Scientist: The target is a TfoX N-terminal domain-containing protein from Agrococcus: MPNRPETLERILAALDPLPIRLQSMFGEHALYCDDRIFAFVCDDTLLLKLVPEAAELTEPLARGEAYPGSKPYGIVEVDRLGDVDWLHETVQTIAATQVPKPRKPSAARSAKPGR

The starting design is a 66-residue minibinder: QFKLFGGMTKEQLRKEALKQYKENKDYKNMPKLPKSEKDADKFVVGVAGWMFNEEDFREKILKILQ

Here is the predicted structure of the unmutated complex.
């Protein structure tokens, strides 16, 4: 089922004022902080990438898999969106481990919001 | 368990891959357009893998295209 706009708006509001980009792709959504991917939104559910650097922060989260045996993601339930300090620290910690996609040299001069 | 790419048909996945290719031409390492229909599935898997940077997402797309 597609992600509802209300769900996306709630997630984005909780992440404000971090420099967040929401990208629609393949019927799902990806979330970037400073152009570094840290999470997905699937089935109205915020799913954090699990990285060792954030292990203590994400330890309490339930795990979800795309299919049996696949890499797990941390499920952020709605009530945790209200824990803004935890959410922001966790998101920034995860994003800091990620590398932005390289651009061609002639195009590397500006960000394109919403992409 | 979450339902990755639920409700998308093979044709919708192919159309989406072309859309993403067109919108992201200014990035390195974007997969090349397919030269024939037999290469179309590799292209879709490649674009999805590039977009998400996740191997499990490539495998899920491959299963849908089978």
């Amino acid at each position: 089922m597609p992600n509802r706009p209300e769900t996306l708006e709630r997630i984005l509001a909780a992440l404000d004022p971090l420099p967040i980009r929401l990208q629609s792709m393949f019927g799902e959504h990806a979330l970037y902080c400073d152009d570094r991917i840290f999470a997905f939104v699937c089935d109205d559910t915020l799913l954090l990438k699990l990285v060792p650097e954030a292990a203590e922060l994400t330890e309490p989260l339930a795990r979800g898999e795309a299919y049996p045996g696949s890499k797990p993601y941390g499920i952020v339930e709605v009530d945790r969106l209200g824990d803004v300090d935890w959410l922001h620290e966790t998101v920034q910690t995860i994003a800091a481990t990620q590398v932005p996609k390289p651009r061609k040299p002639s195009a590397a001069r500006s960000a394109k919001p919403g992409r | 368990q979450f339902k990755l790419f639920g409700g998308m048909t093979k044709e919708q996945l192919r159309k989406e891959a072309l859309k993403q290719y067109k919108e992201n031409k200014d990035y390195k390492n974007m997969p090349k357009l397919p030269k024939s229909e037999k290469d179309a599935d590799k292209f879709v898997v490649g674009v999805a893998g590039w977009m998400f940077n996740e191997e499990d997402f490539r495998e899920k797309i491959l299963k849908i295209l089978q």

Where does it sit?

Colleague: The binder's opening loop and first two helices surround target M25 and F26. Its middle loop follows target K101 to K104, and its later residues meet target F40, K49, Y67 and K71. All structures and binding changes here are predicted, not measured.

Scientist: What does the first round's binder mutation, D56H, do?

Colleague: The modelled interface is about level, so the parent sequence, the best so far, stays. In this loop, histidine keeps contact with target Y67 and S70 and trades a hydrogen bond to target K71's backbone for one to Y73, apparently an even exchange.

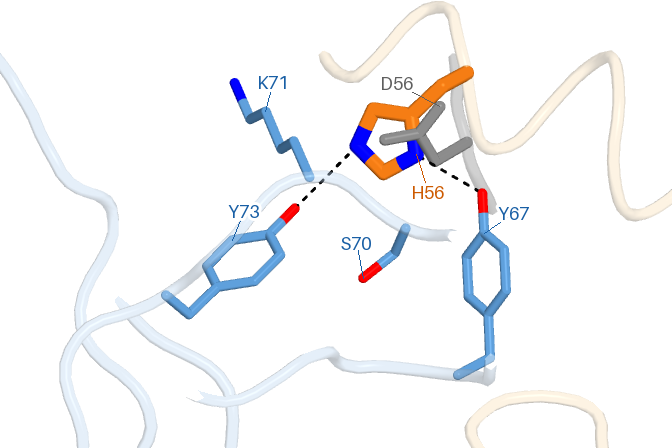
D56H beside target Y67, K71 and Y73, with the old side chain gray, the new orange and target residues blue. Only one of the repeated predictions is pictured each time, with dashes for its possible hydrogen bonds; the description keeps to bonds found in a majority of the models.

Scientist: And Q1Y/L4Y/F5Q, in the opening loop?

Colleague: These are expected to hurt. Q1 only grazes the target, but L4 rests against target E28 and A66, and F5 against target F26 and E28. The variant cannot be placed reliably, so its contacts are unknown.

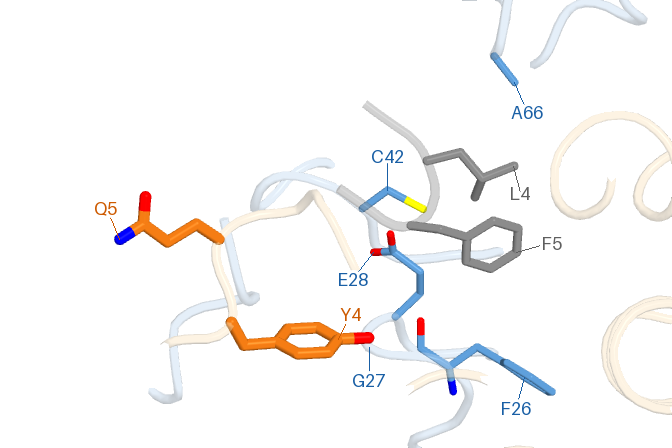
L4Y/F5Q overlaid on the earlier pose, near target F26, E28 and A66.

Scientist: What about F52M/E54D/E55Y, where helix 2 ends?

Colleague: The modelled interface improves, making this the parent sequence. M52 keeps target M25 and F40, leaves F26 and adds a backbone hydrogen bond to target K49. The shorter D54 retains salt bridges to target K49 and K71, while position 55 has no lasting contact either way. No single mutation can take the credit.

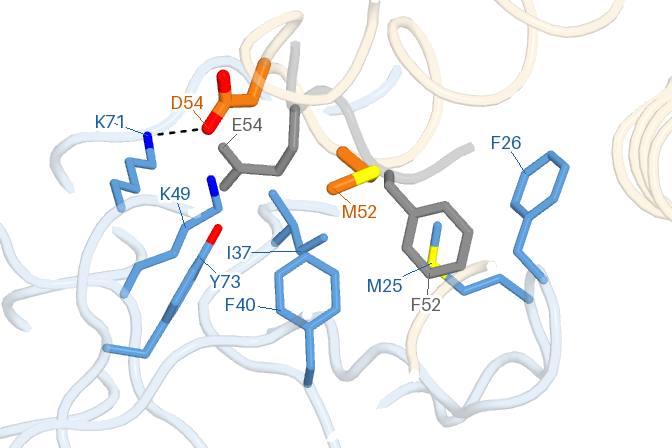
F52M/E54D with target M25, F40, K49 and K71.

Scientist: How does W50Y/M51Y fare in helix 2?

Colleague: The modelled interface deteriorates sharply. W50 lies against target K101 and M51 against target M25, whereas the tyrosine variant has no dependable placement. A rigid ring may fit poorly where methionine bends, but either mutation could be responsible.

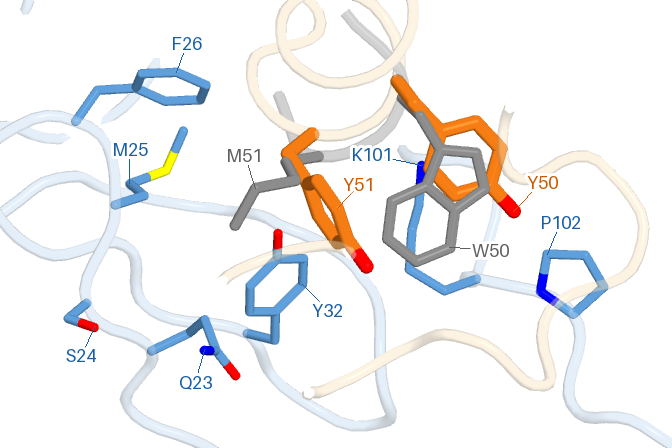
W50Y/M51Y overlaid on the earlier pose, near target M25, Y32 and K101.

Scientist: And the loop mutations F5I/D56V?

Colleague: They are expected to hurt. F5 touches target F26 and Y67, and D56's backbone bonds to that tyrosine. The new pose is uncertain, so lost aromatic packing is only a possible cause.

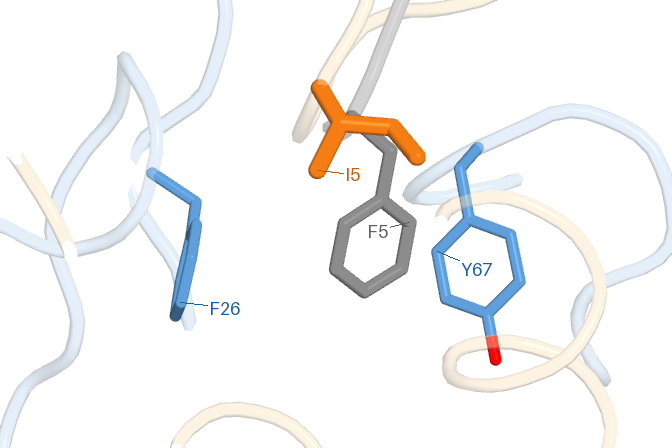
F5I with target F26 and Y67.

Scientist: What does L4M do?

Colleague: The modelled interface deteriorates. Methionine keeps target E28, F40 and A66 and reaches C42, but gives up leucine's contacts with the target's F26 and Y67 rings, which may be the cost here.

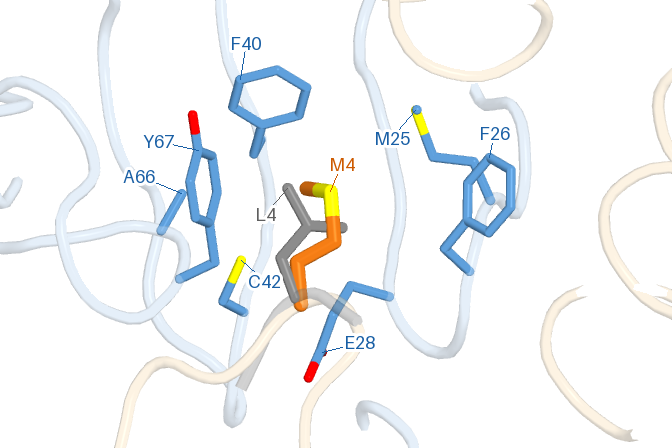
L4M among target F26, E28, F40, C42 and Y67.

Scientist: And E23M, in helix 1?

Colleague: It is expected to hurt. Glutamate hydrogen-bonds to target Q23, while methionine finds no stable partner, suggesting this spot suits a polar side chain.

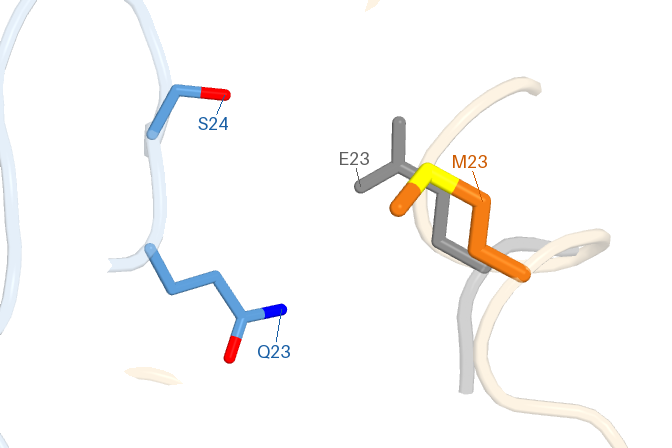
E23M beside target Q23 and S24.

Scientist: What happens with N53G, just after helix 2?

Colleague: The modelled interface improves, and the mutation is kept. Asparagine touches target I37 and hydrogen-bonds to target K101, while glycine hardly reaches either. Binder K3 gains a backbone bond with target A66, though L4 and F5 lose contacts. Glycine may ease the turn; the contacts alone do not explain the gain.

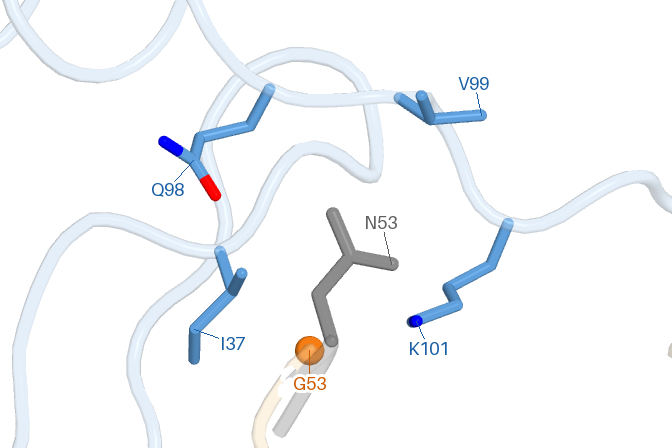
N53G near target I37 and K101.

Scientist: And L4M/Q20L?

Colleague: This pair is expected to help, and joins the parent sequence. In helix 1, Q20's hydrogen bonds to target Q23 and S24 give way to leucine packing against target Q23, M25 and F26, plausibly suiting that largely nonpolar patch. M4 drops target M25 and Y67 but gains F40, and binder F5 regains a backbone bond with target F26. L4M alone hurts an earlier parent, but Q20L is never isolated, so the gain belongs to the pair.

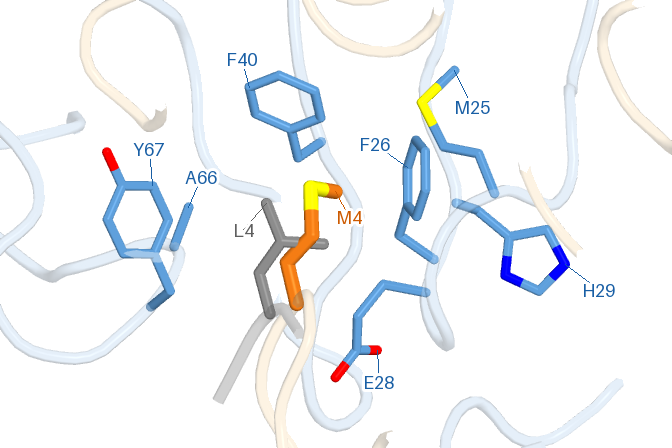
L4M with target M25, E28, F40 and A66.

Scientist: What about N24D, in helix 1?

Colleague: The modelled interface deteriorates greatly. Asparagine skims target R21 and Q23; aspartate skims target K101, P102 and K104 in a shifted pose, where binder L20 loses target Q23. Perhaps the added charge draws the binder toward those lysines.

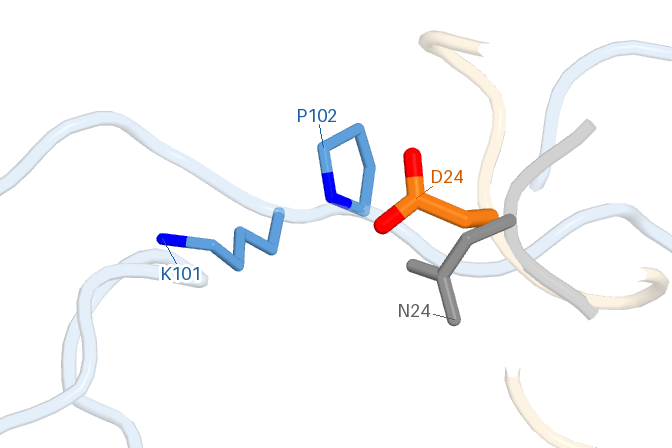
N24D near target K101 and P102, with the old binder overlaid on the new pose.

Scientist: And L20Y/M51E?

Colleague: It is expected to hurt badly. Both original side chains nestle against target Q23 and M25, and no reliable pose emerges for the variant. Extra bulk or a partly buried charge could disrupt that patch.

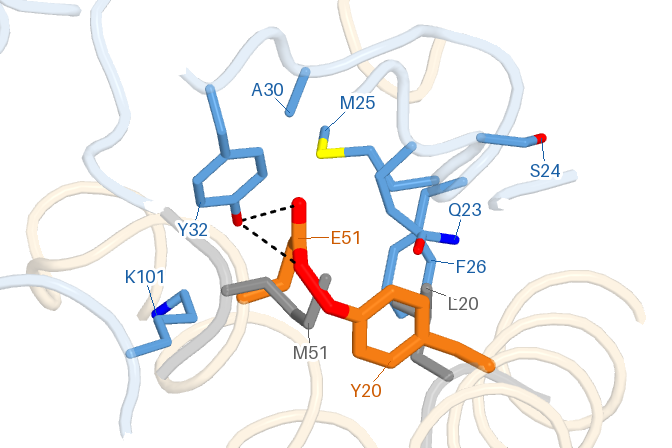
L20Y/M51E around target Q23, M25 and F26.

Scientist: How does the round with M4T go?

Colleague: The modelled interface deteriorates steeply. Methionine contacts target E28 and F40 and shares a backbone bond with target A66; threonine holds nothing consistently. Binder F5's backbone bond also goes, suggesting the short, polar side chain cannot anchor this loop.

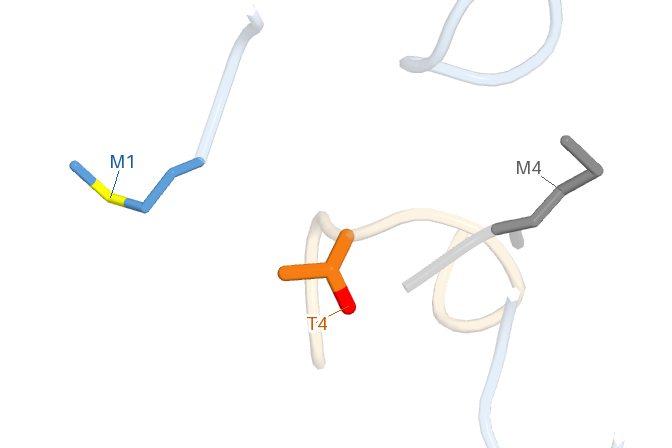
M4T with target M1, the old binder overlaid on the new pose.

Scientist: And F5L/L20F?

Colleague: Together they are expected to hurt considerably. Position 5 keeps target F26 packing but loses the backbone bond and target Y67. Position 20 keeps target Q23 but loses M25 and F26. Both remain hydrophobic, so shape seems to matter too.

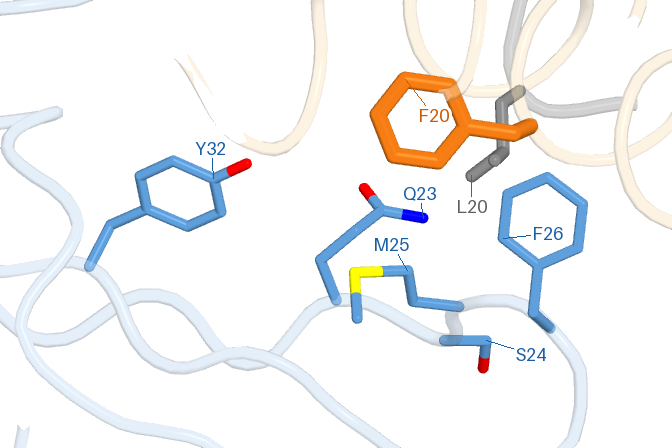
L20F beside target Q23, M25 and F26.

Scientist: What about K25D, in the middle loop?

Colleague: The modelled interface deteriorates. Aspartate touches target K104 without a salt bridge, and the backbone bonds from binder positions 25 and 26 to that lysine disappear. Loop geometry may matter more than opposite charges here.

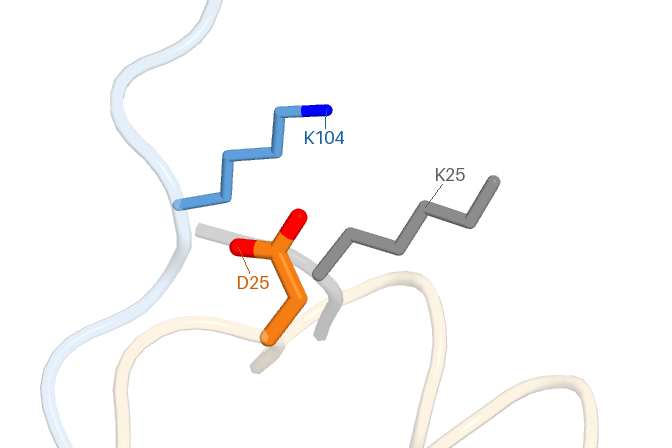
K25D beside target K104.

Scientist: And W50D?

Colleague: That is expected to hurt severely. Aspartate forms a salt bridge with target K101, replacing tryptophan's packing and backbone bond, while binder K25 and Y27 lose hydrogen bonds. A broad ring against the lysine's hydrocarbon stem may support this region better than a charge.

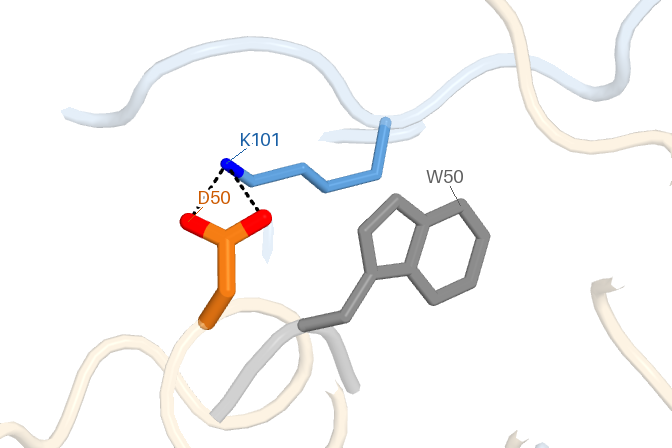
W50D beside target K101.

Scientist: What does K3M do in the opening loop?

Colleague: The modelled interface deteriorates markedly. Lysine lies along target A66, Y67 and P68, while methionine keeps only P68. That loss may contribute, but hardly explains so large an effect.

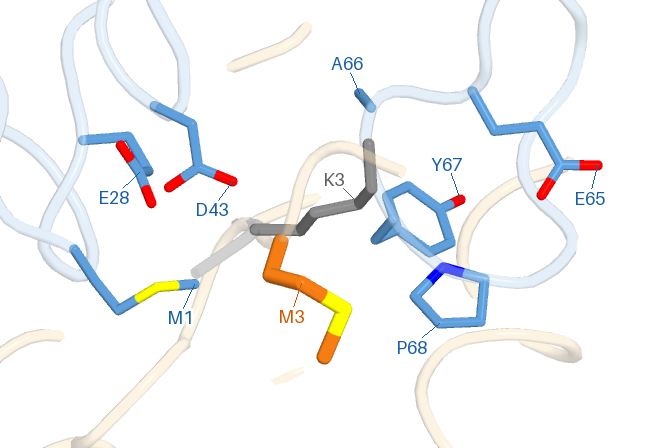
K3M near target A66, Y67 and P68.

Scientist: And Y27Q/W50D?

Colleague: The pair is expected to hurt. In the middle loop, Y27 hydrogen-bonds to target D35 and R103, whereas glutamine merely brushes target K104. D50 again pairs with target K101. New backbone bonds to target P102 and K104 might explain why the loss is milder than with W50D alone.

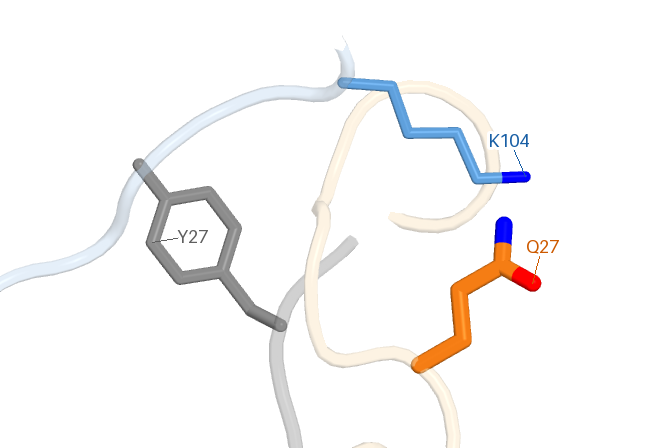
Y27Q near target K104, with the old binder overlaid on the new pose.

Scientist: What about L20V/N24K/A48M?

Colleague: The modelled interface deteriorates heavily. L20 and helix 2's A48 both touch target F26, while N24 is peripheral. Valine might leave a gap, or methionine crowd the ring, but without a trustworthy pose the cause stays open.

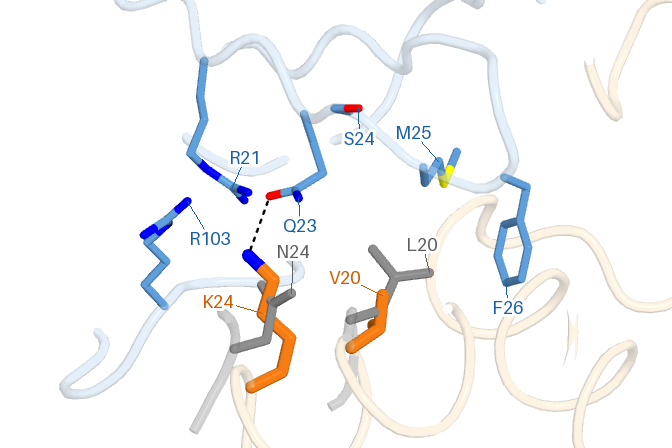
L20V/N24K near target R21, Q23, M25 and F26.

Scientist: Which design is best overall?

Colleague: The one carrying L4M/Q20L/F52M/N53G/E54D/E55Y: QFKMFGGMTKEQLRKEALKLYKENKDYKNMPKLPKSEKDADKFVVGVAGWMMGDYDFREKILKILQ

Its interface is confidently modelled, and its predicted binding is far better than the starting design's.

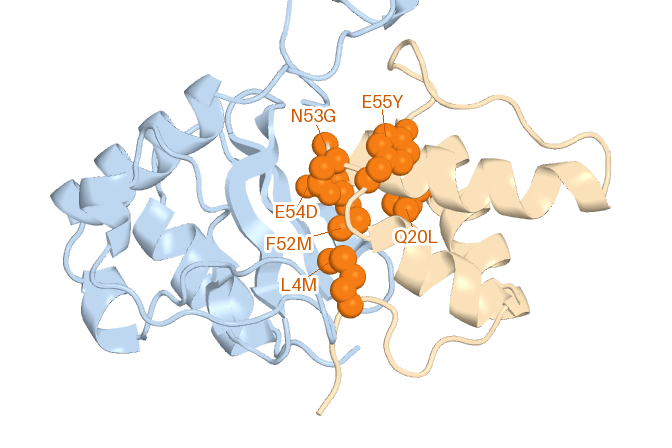
The final complex, target pale blue and binder pale orange, with side chains that differ from the start as orange spheres.

Scientist: So what does this target want from a binder?

Colleague: The predictions favor a fitted hydrophobic cover for target M25, F26 and F40: methionines at binder positions 4, 51 and 52, aromatic F5, medium-sized L20 and small A48. Around it, they favor binder K3 along target A66 to P68, polar E23 facing target Q23, an acid at 54 between target K49 and K71, and glycine at 53. The binder's Y27 and W50 rings lie against the target's basic tail.

They disfavor a short polar residue at binder position 4, methionine at 3 or 23, and the combinations that resize L20. They also disfavor aspartate at 24, 25 or 50, despite the nearby target lysines.